# Nanobody variants against a Sulfurimonas HPt domain-containing protein

A histidine, set beside a lysine on a helix, was the most distinctive residue of the site on this target, an HPt domain-containing protein from Sulfurimonas. All structures and outcomes here were computed, not measured.

Target sequence: MLNKVEIDDTISKEDNIASILELAKSVCDNVFRDKETSFRIPYIYDYSIPANELGLDKKLIIQLIEDYISQIFKTYNMFHDSLENISKTIGSEKELKKLELKNLAHKNLGVARNLRIEDAQVLLTDLMNKHDDLEHLKRCIEALMACAFKLNPSYAYDVLKLKKVKDSL

Starting nanobody: QVQLVESGGGLVQSGDSLRLSCTASGRISGFIMIGWYRQAPGKRRELVADIFLDGDLYYADSVKGRFTISRDNTKDTVYLQMNSLKPEDTAVYYCNAMGLNGNTEYWGKGTQVTVSS

Predicted structure:
């Protein structure tokens, strides 16, 4: 969903961000609407929680969140391709494709846990474990990008714009 | 910069136990996760078990109930206790860790585990 959003060069960066953020909120709210979670819906990330629990200053947490956003947007195509490969593969080779998805999700889950990003943790846990429900996992990947966008919309917008340029090459 | 050194591999019989160790040259509390992969001949590398920084654990379905991962932060060491070993567990076992930013991975050189029937 967010990966396919067209950036409107005729309006300000701020207006583009606001439009994309509204879409991101809708995507996140919809994927969590019927899901039991330990957090309130809509989820609002609090930077002070990982800062306090990890004993790290706020500036470092902000940098780690930016790195996380960049990684999620970079990894989107890999998640999408991994799901397509599972869908198209028959027999014992399908289990090898599921291992590839599990490994990719596991590494991203480690980062999300470290940074206390609770909505991402739920989505990545499903990506590791619910390989029989590929339509749900497709929604998880879209929500993962949307949840990442909400963490820092200004930074996420810049990452998304760069990704669209690289994808057009 | 950071080195991971595995030990404890060997040749055992089906049903035996082994304990693998992975010692880091730096503090393991500086990793967001640390754990074990394995690779059998002609197969892809498979995630076996992992410890997240928050203490949560992961196990592959094929090893649940038989393998136990643990850590000792004072020795900067992670352990994999492998019980009820099967020939299917035969592989090179690699220690793997990820740094705080999620972009830096560290791999050990691996230790061979061979389980005869």
């Amino acid at each position: 969903m967010l990966n396919k959003v067209e950036i409107d060069d005729t309006i300000s960066k701020e207006d583009n961000i606001a439009s994309i953020l509204e879409l991101a909120k809708s995507v996140c709210d919809n994927v969590f609407r019927d899901k039991e979670t330990s957090f309130r819906i809509p989820y609002i990330y609090d930077y002070s929680i990982p800062a306090n629990e990890l004993g790290l200053d706020k500036k470092l947490i902000i940098q780690l969140i930016e790195d996380y956003i960049s990684q999620i947007f970079k990894t989107y195509n890999m998640f999408h391709d991994s799901l397509e490969n599972i869908s198209k593969t028959i027999g014992s080779e399908k289990e090898l494709k599921k291992l590839e998805l599990k490994n990719l999700a596991h590494k991203n889950l480690g980062v999300a846990r470290n940074l206390r990003i609770e909505d991402a943790q739920v989505l990545l846990t499903d990506l590791m474990n619910k390989h029989d429900d590929l339509e749900h996992l497709k929604r998880c990947i879209e929500a993962l990008m949307a949840c990442a966008f909400k963490l820092n919309p200004s930074y996420a917008y810049d990452v998304l714009k760069l990704k669209k340029v690289k994808d057009s090459l | 910069q950071v080195q991971l050194v595995e030990s404890g591999g060997g040749l055992v019989q089906s049903g035996d136990s082994l304990r693998l160790s992975c010692t880091a040259s730096g503090r393991i509390s500086g990793f967001i996760m640390i754990g074990w992969y394995r690779q059998a001949p002609g197969k892809r590398r498979e995630l076996v078990a992992d410890i997240f920084l928050d203490g949560d654990l992961y196990y592959a379905d094929s090893v649940k109930g038989r393998f136990t991962i643990s850590r000792d932060n004072t020795k900067d060491t992670v352990y994999l206790q492998m019980n009820s070993l099967k020939p299917e567990d035969t592989a090179v076992y690699y220690c793997n860790a990820m740094g705080l930013n999620g972009n830096t991975e560290y791999w050990g050189k691996g230790t061979q585990v061979t389980v005869s029937s």

Numbering was sequential along each chain, with no antibody scheme. Every swap was made in the nanobody, and each variant was built on and compared with the current lead, initially the starting design.

1. The I32E variant was predicted to be a weaker binder than the current lead. The swap replaced a branched hydrophobic side chain in CDR1 with a carboxylate. Neither design could be placed reliably on the target, so no contact explained the result, and I32 stayed.

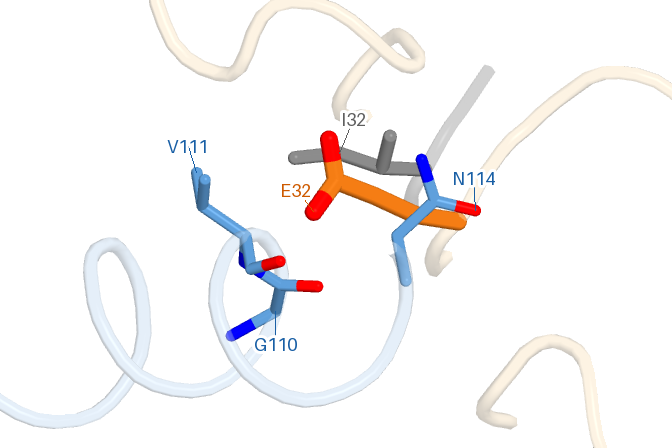
I32E is shown with target G110, V111 and N114, with the old side chain gray, the new one orange and target residues blue. In every panel, a dashed line is a polar contact in that particular model; only those that persist from model to model count as bonds in the text.

2. According to the prediction, E105Y made the binder worse at holding the target. CDR3 traded a negative charge for an aromatic ring. The charge may have mattered, but the binding mode was uncertain before and after. E105 was kept.

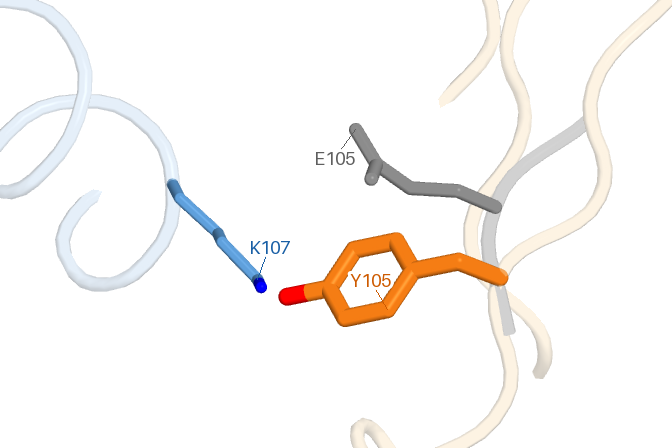
E105Y is shown with target K107.

3. Relative to the current lead, F52T/Y58E made the modelled interaction weaker. Two CDR2 aromatics gave way to a small polar residue and an acid. With no dependable pose and two simultaneous swaps, neither could be singled out, and both were dropped.

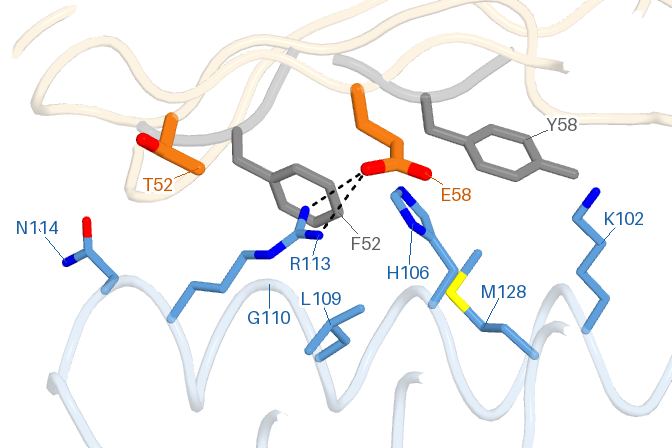
F52T/Y58E is shown with target residues including K102, H106, R113 and M128.

4. In our computational screen, Y58E alone was predicted to weaken binding. Replacing this tyrosine with an acid was therefore unfavorable even with F52 intact. The ring may have supplied useful packing, although the pose was still unresolved. Y58 stayed.

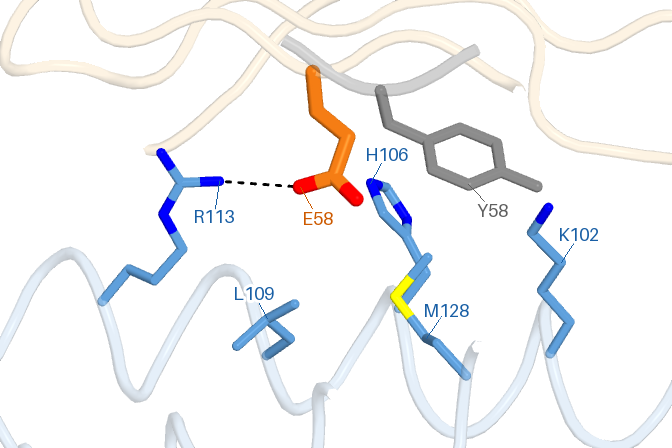
Y58E is shown with target K102, H106, L109, R113 and M128.

5. The D54Y/L100M variant was a weaker predicted binder than the current lead. It exchanged a CDR2 acid for an aromatic and a CDR3 leucine for the more flexible methionine. There were no trustworthy contacts to explain the loss, and the starting design remained the lead.

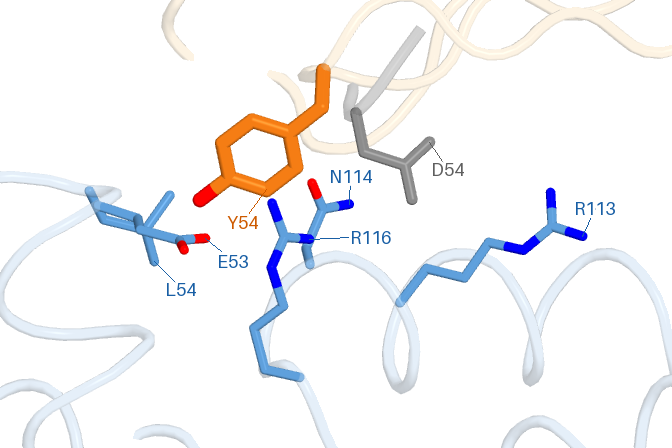
D54Y is shown with target E53, L54, R113, N114 and R116.

6. According to the prediction, L53R made the binder better at holding the target. The nanobody now had a well-defined pose, in which the new CDR2 arginine only grazed target L54 and N114. A long polar side chain may have suited the asparagine's surroundings better than leucine, but such light contact did not fully explain the gain. This variant became the current lead.

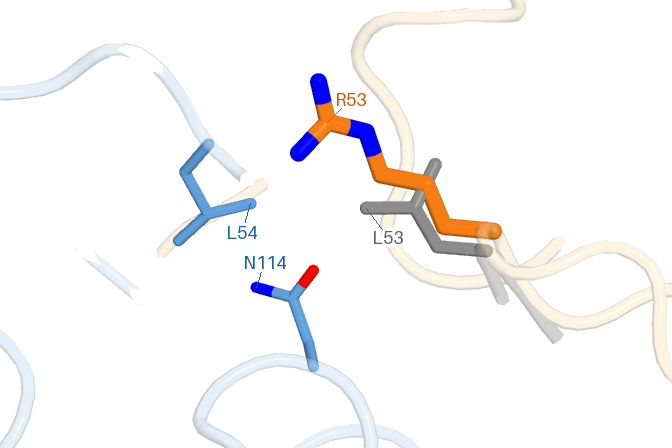
L53R is shown with target L54 and N114.

7. Relative to the current lead, D50N made the computed interaction much weaker. In CDR2, D50 had rested against target H106 and hydrogen-bonded to it; with asparagine, the binder no longer had a reliable placement. The two side chains are almost the same size, suggesting that the histidine favored a charged hydrogen-bond acceptor over a neutral amide. D50 was retained.

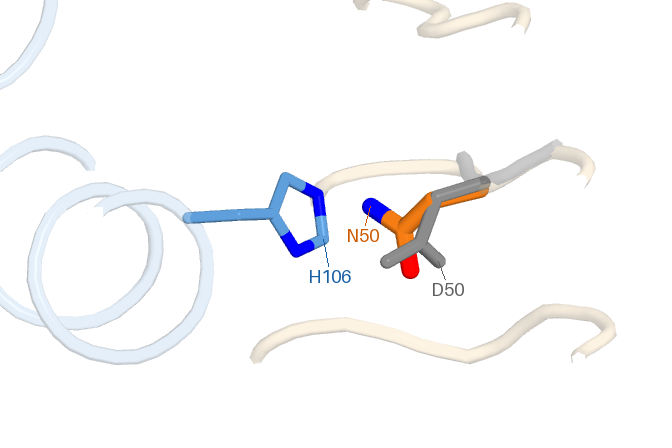
D50N is shown with target H106.

8. In our screen, I32Y/D50V was predicted to leave binding about unchanged. The pose, however, was different. Binder I32 had lain against target G110, V111 and N114, whereas Y32 hydrogen-bonded to target D158 and packed against D158, K161 and L162. V50 lost the aspartate's hold on target H106 and found no consistent partner. The new arrangement may have offset that loss, so this was no evidence that D50 was dispensable in the earlier pose. Neither swap was kept.

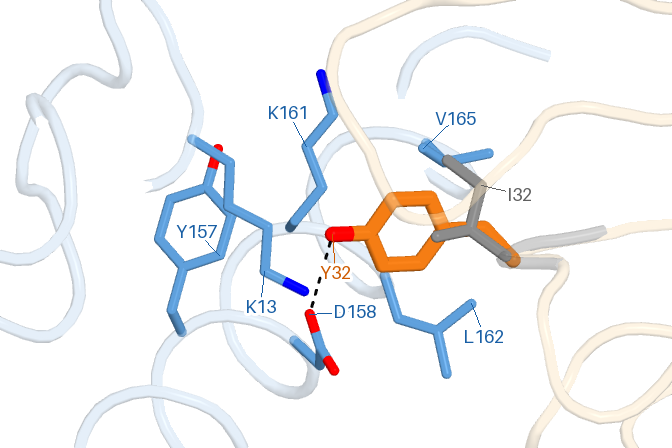
I32Y is shown with target residues including D158, K161 and L162, with the old binder superimposed on the new pose.

9. The D56E/N103S variant was predicted to be a stronger binder than the current lead. In CDR2, the longer E56 still leaned on target R113 but lacked the salt bridge D56 had made. In CDR3, S103 only brushed target Q71, as the asparagine had. Elsewhere, framework R44 gained contact with target E100. The local contacts did not explain the improvement, which may have reflected a small adjustment across the interface. Both swaps were carried forward.

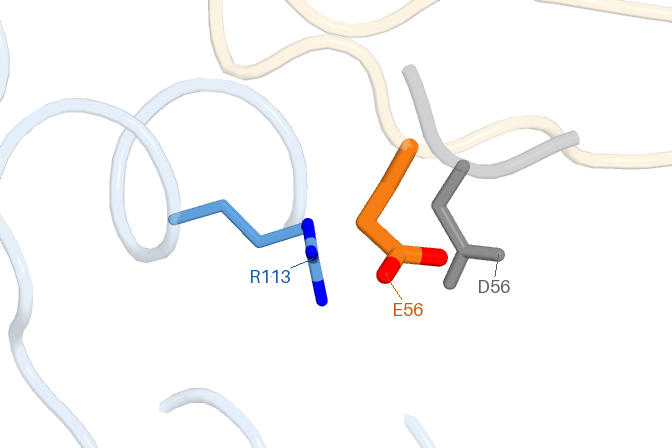
D56E is shown with target R113.

10. According to the prediction, E105Y made this lead much worse at holding the target. Binder E105 had packed against target K107 and formed a salt bridge with it, and the tyrosine variant had no convincing pose. The swap had now been unfavorable in two backgrounds, consistent with a need for negative charge opposite that lysine. E105 stayed.

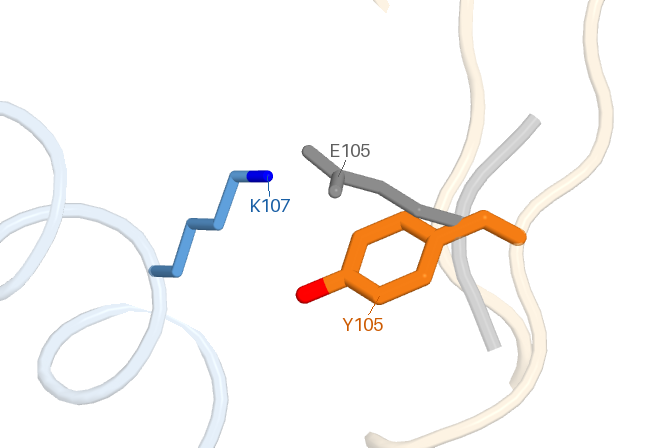
E105Y is shown with target K107.

11. Relative to the current lead, G30S/F52D/M98L made the predicted interaction much stronger. Binder F52 had covered target H106, L109, G110 and R113; D52 instead formed a salt bridge with R113. In CDR3, L98 kept the methionine's packing against target K107, while CDR1 position 30 had no lasting contact either way. Binder L100 gained packing against target L64. Three contacts disappeared: a backbone hydrogen bond between binder R45 and target N103, packing of binder E46 against target L99, and a hydrogen bond from binder Y58 to target K102. The new charge pair was a plausible contributor, but no swap was tested alone. All three entered the current lead.

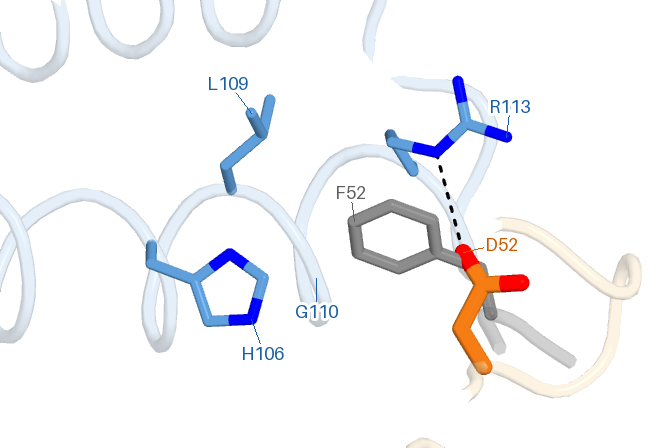
F52D is shown with target H106, L109, G110 and R113.

12. In our screen, S30N/M33D/L57K was predicted to weaken binding. In CDR1, M33 had lain across target H106 and G110, and the shorter, charged aspartate held no stable contact. Binder positions 30 and 57 did not consistently engage the target before or after. Lost methionine packing was thus the likeliest cause, though it was not isolated. The swaps were discarded.

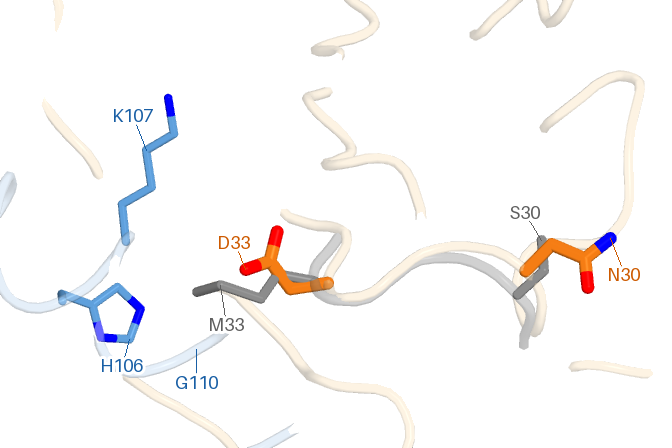
S30N/M33D is shown with target H106, K107 and G110.

13. The E56D/L98M/N101L variant was a weaker predicted binder than the current lead. D56 restored a salt bridge to target R113, which E56 by now hardly reached, and M98 met target K107 as leucine had. In CDR3, L101 packed against target L64 and D67, which N101 had only skimmed. However, binder R53 lost a hydrogen bond that it made to target N114 in the current lead. That loss may have outweighed the added contacts, and the lead was unchanged.

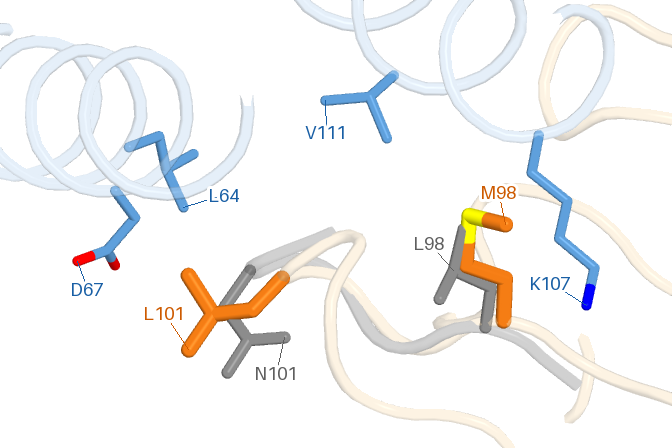
L98M/N101L is shown with target L64, D67, K107 and V111.

14. According to the prediction, I32V/G102E made the binder far worse at holding the target. The smaller V32 kept contact with target N114 but exchanged V111 for G110. In CDR3, G102 had lightly touched target K107 and V111. E102 pressed against both and against target Q71, and hydrogen-bonded to Q71 and N108, including the latter's backbone. Binder N101 also gained a hydrogen bond to target D67. Possible costs were burying a charge, losing glycine's flexibility or shortening the isoleucine, but the contacts did not settle this. Neither swap was kept.

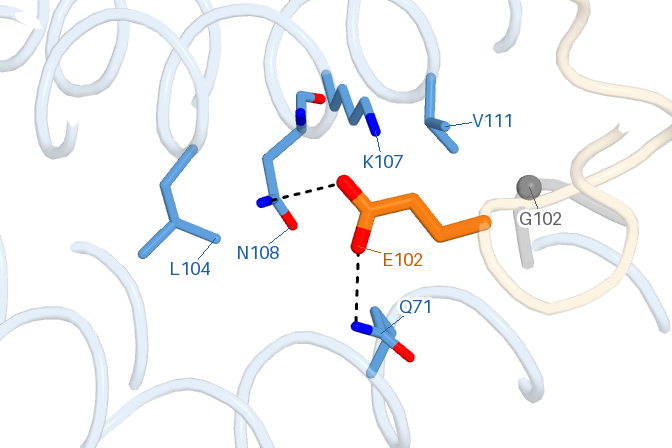
G102E is shown with target Q71, L104, K107, N108 and V111.

15. Relative to the current lead, R53L/E56D/N101R made the modelled interaction much weaker. L53 could not supply the arginine's hydrogen bond to target N114 and only grazed L54 and N114. D56 turned a faint contact with target R113 into a salt bridge. R101 replaced marginal contacts at target L64 and D67 with packing against Q63 and a salt bridge to D67. Binder L98 also came away from target K107. The losses at N114 and K107 may have mattered more than the new charge pairs, and the variant was set aside.

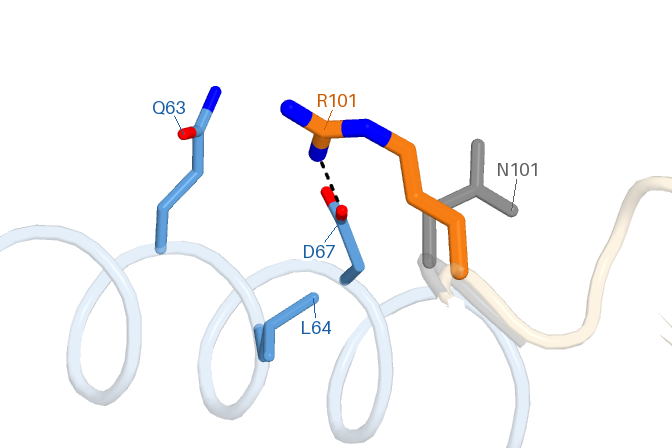
N101R is shown with target Q63, L64 and D67.

The best design overall was variant 11, carrying G30S/F52D/L53R/D56E/M98L/N103S. It was predicted to bind far better than the starting nanobody, and its interface was modelled with confidence.

Final sequence: QVQLVESGGGLVQSGDSLRLSCTASGRISSFIMIGWYRQAPGKRRELVADIDRDGELYYADSVKGRFTISRDNTKDTVYLQMNSLKPEDTAVYYCNALGLNGSTEYWGKGTQVTVSS

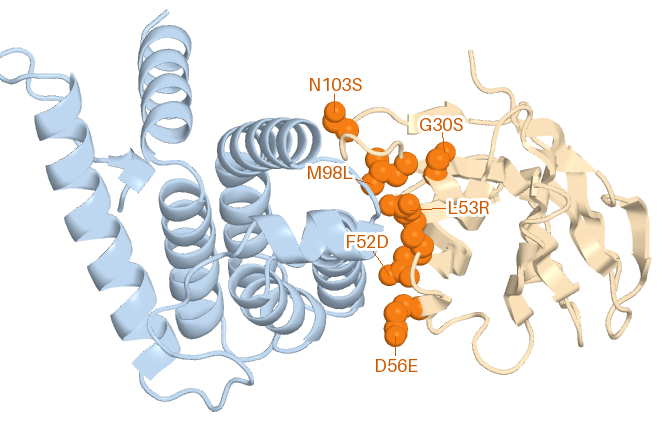
The final complex is shown with the target pale blue, the binder pale orange and side chains that differ from the start as orange spheres.

The predictions favored a binder that surrounded target H106, with an aspartate at binder position 50 to hydrogen-bond to it and hydrophobic or aromatic side chains (M33, framework L47 and Y58) to pack against it. They also favored matched charges nearby: binder D52, D54 and E105 paired with target R113, R116 and K107, respectively, and binder R44 with target E100. Arginine was preferred to leucine at binder position 53, where it hydrogen-bonded to target N114. Aliphatic side chains completed the interface, with binder I32 against target V111 and N114, L98 against K107, and L100 against L64.

Single swaps argued against neutralizing binder D50, replacing E105 with tyrosine, or putting glutamate at position 32 or 58. Combined swaps argued less certainly against an acid at 33 or 102 and larger side chains at 101. The predictions did not favor extra CDR3 contacts when established ones were lost alongside them.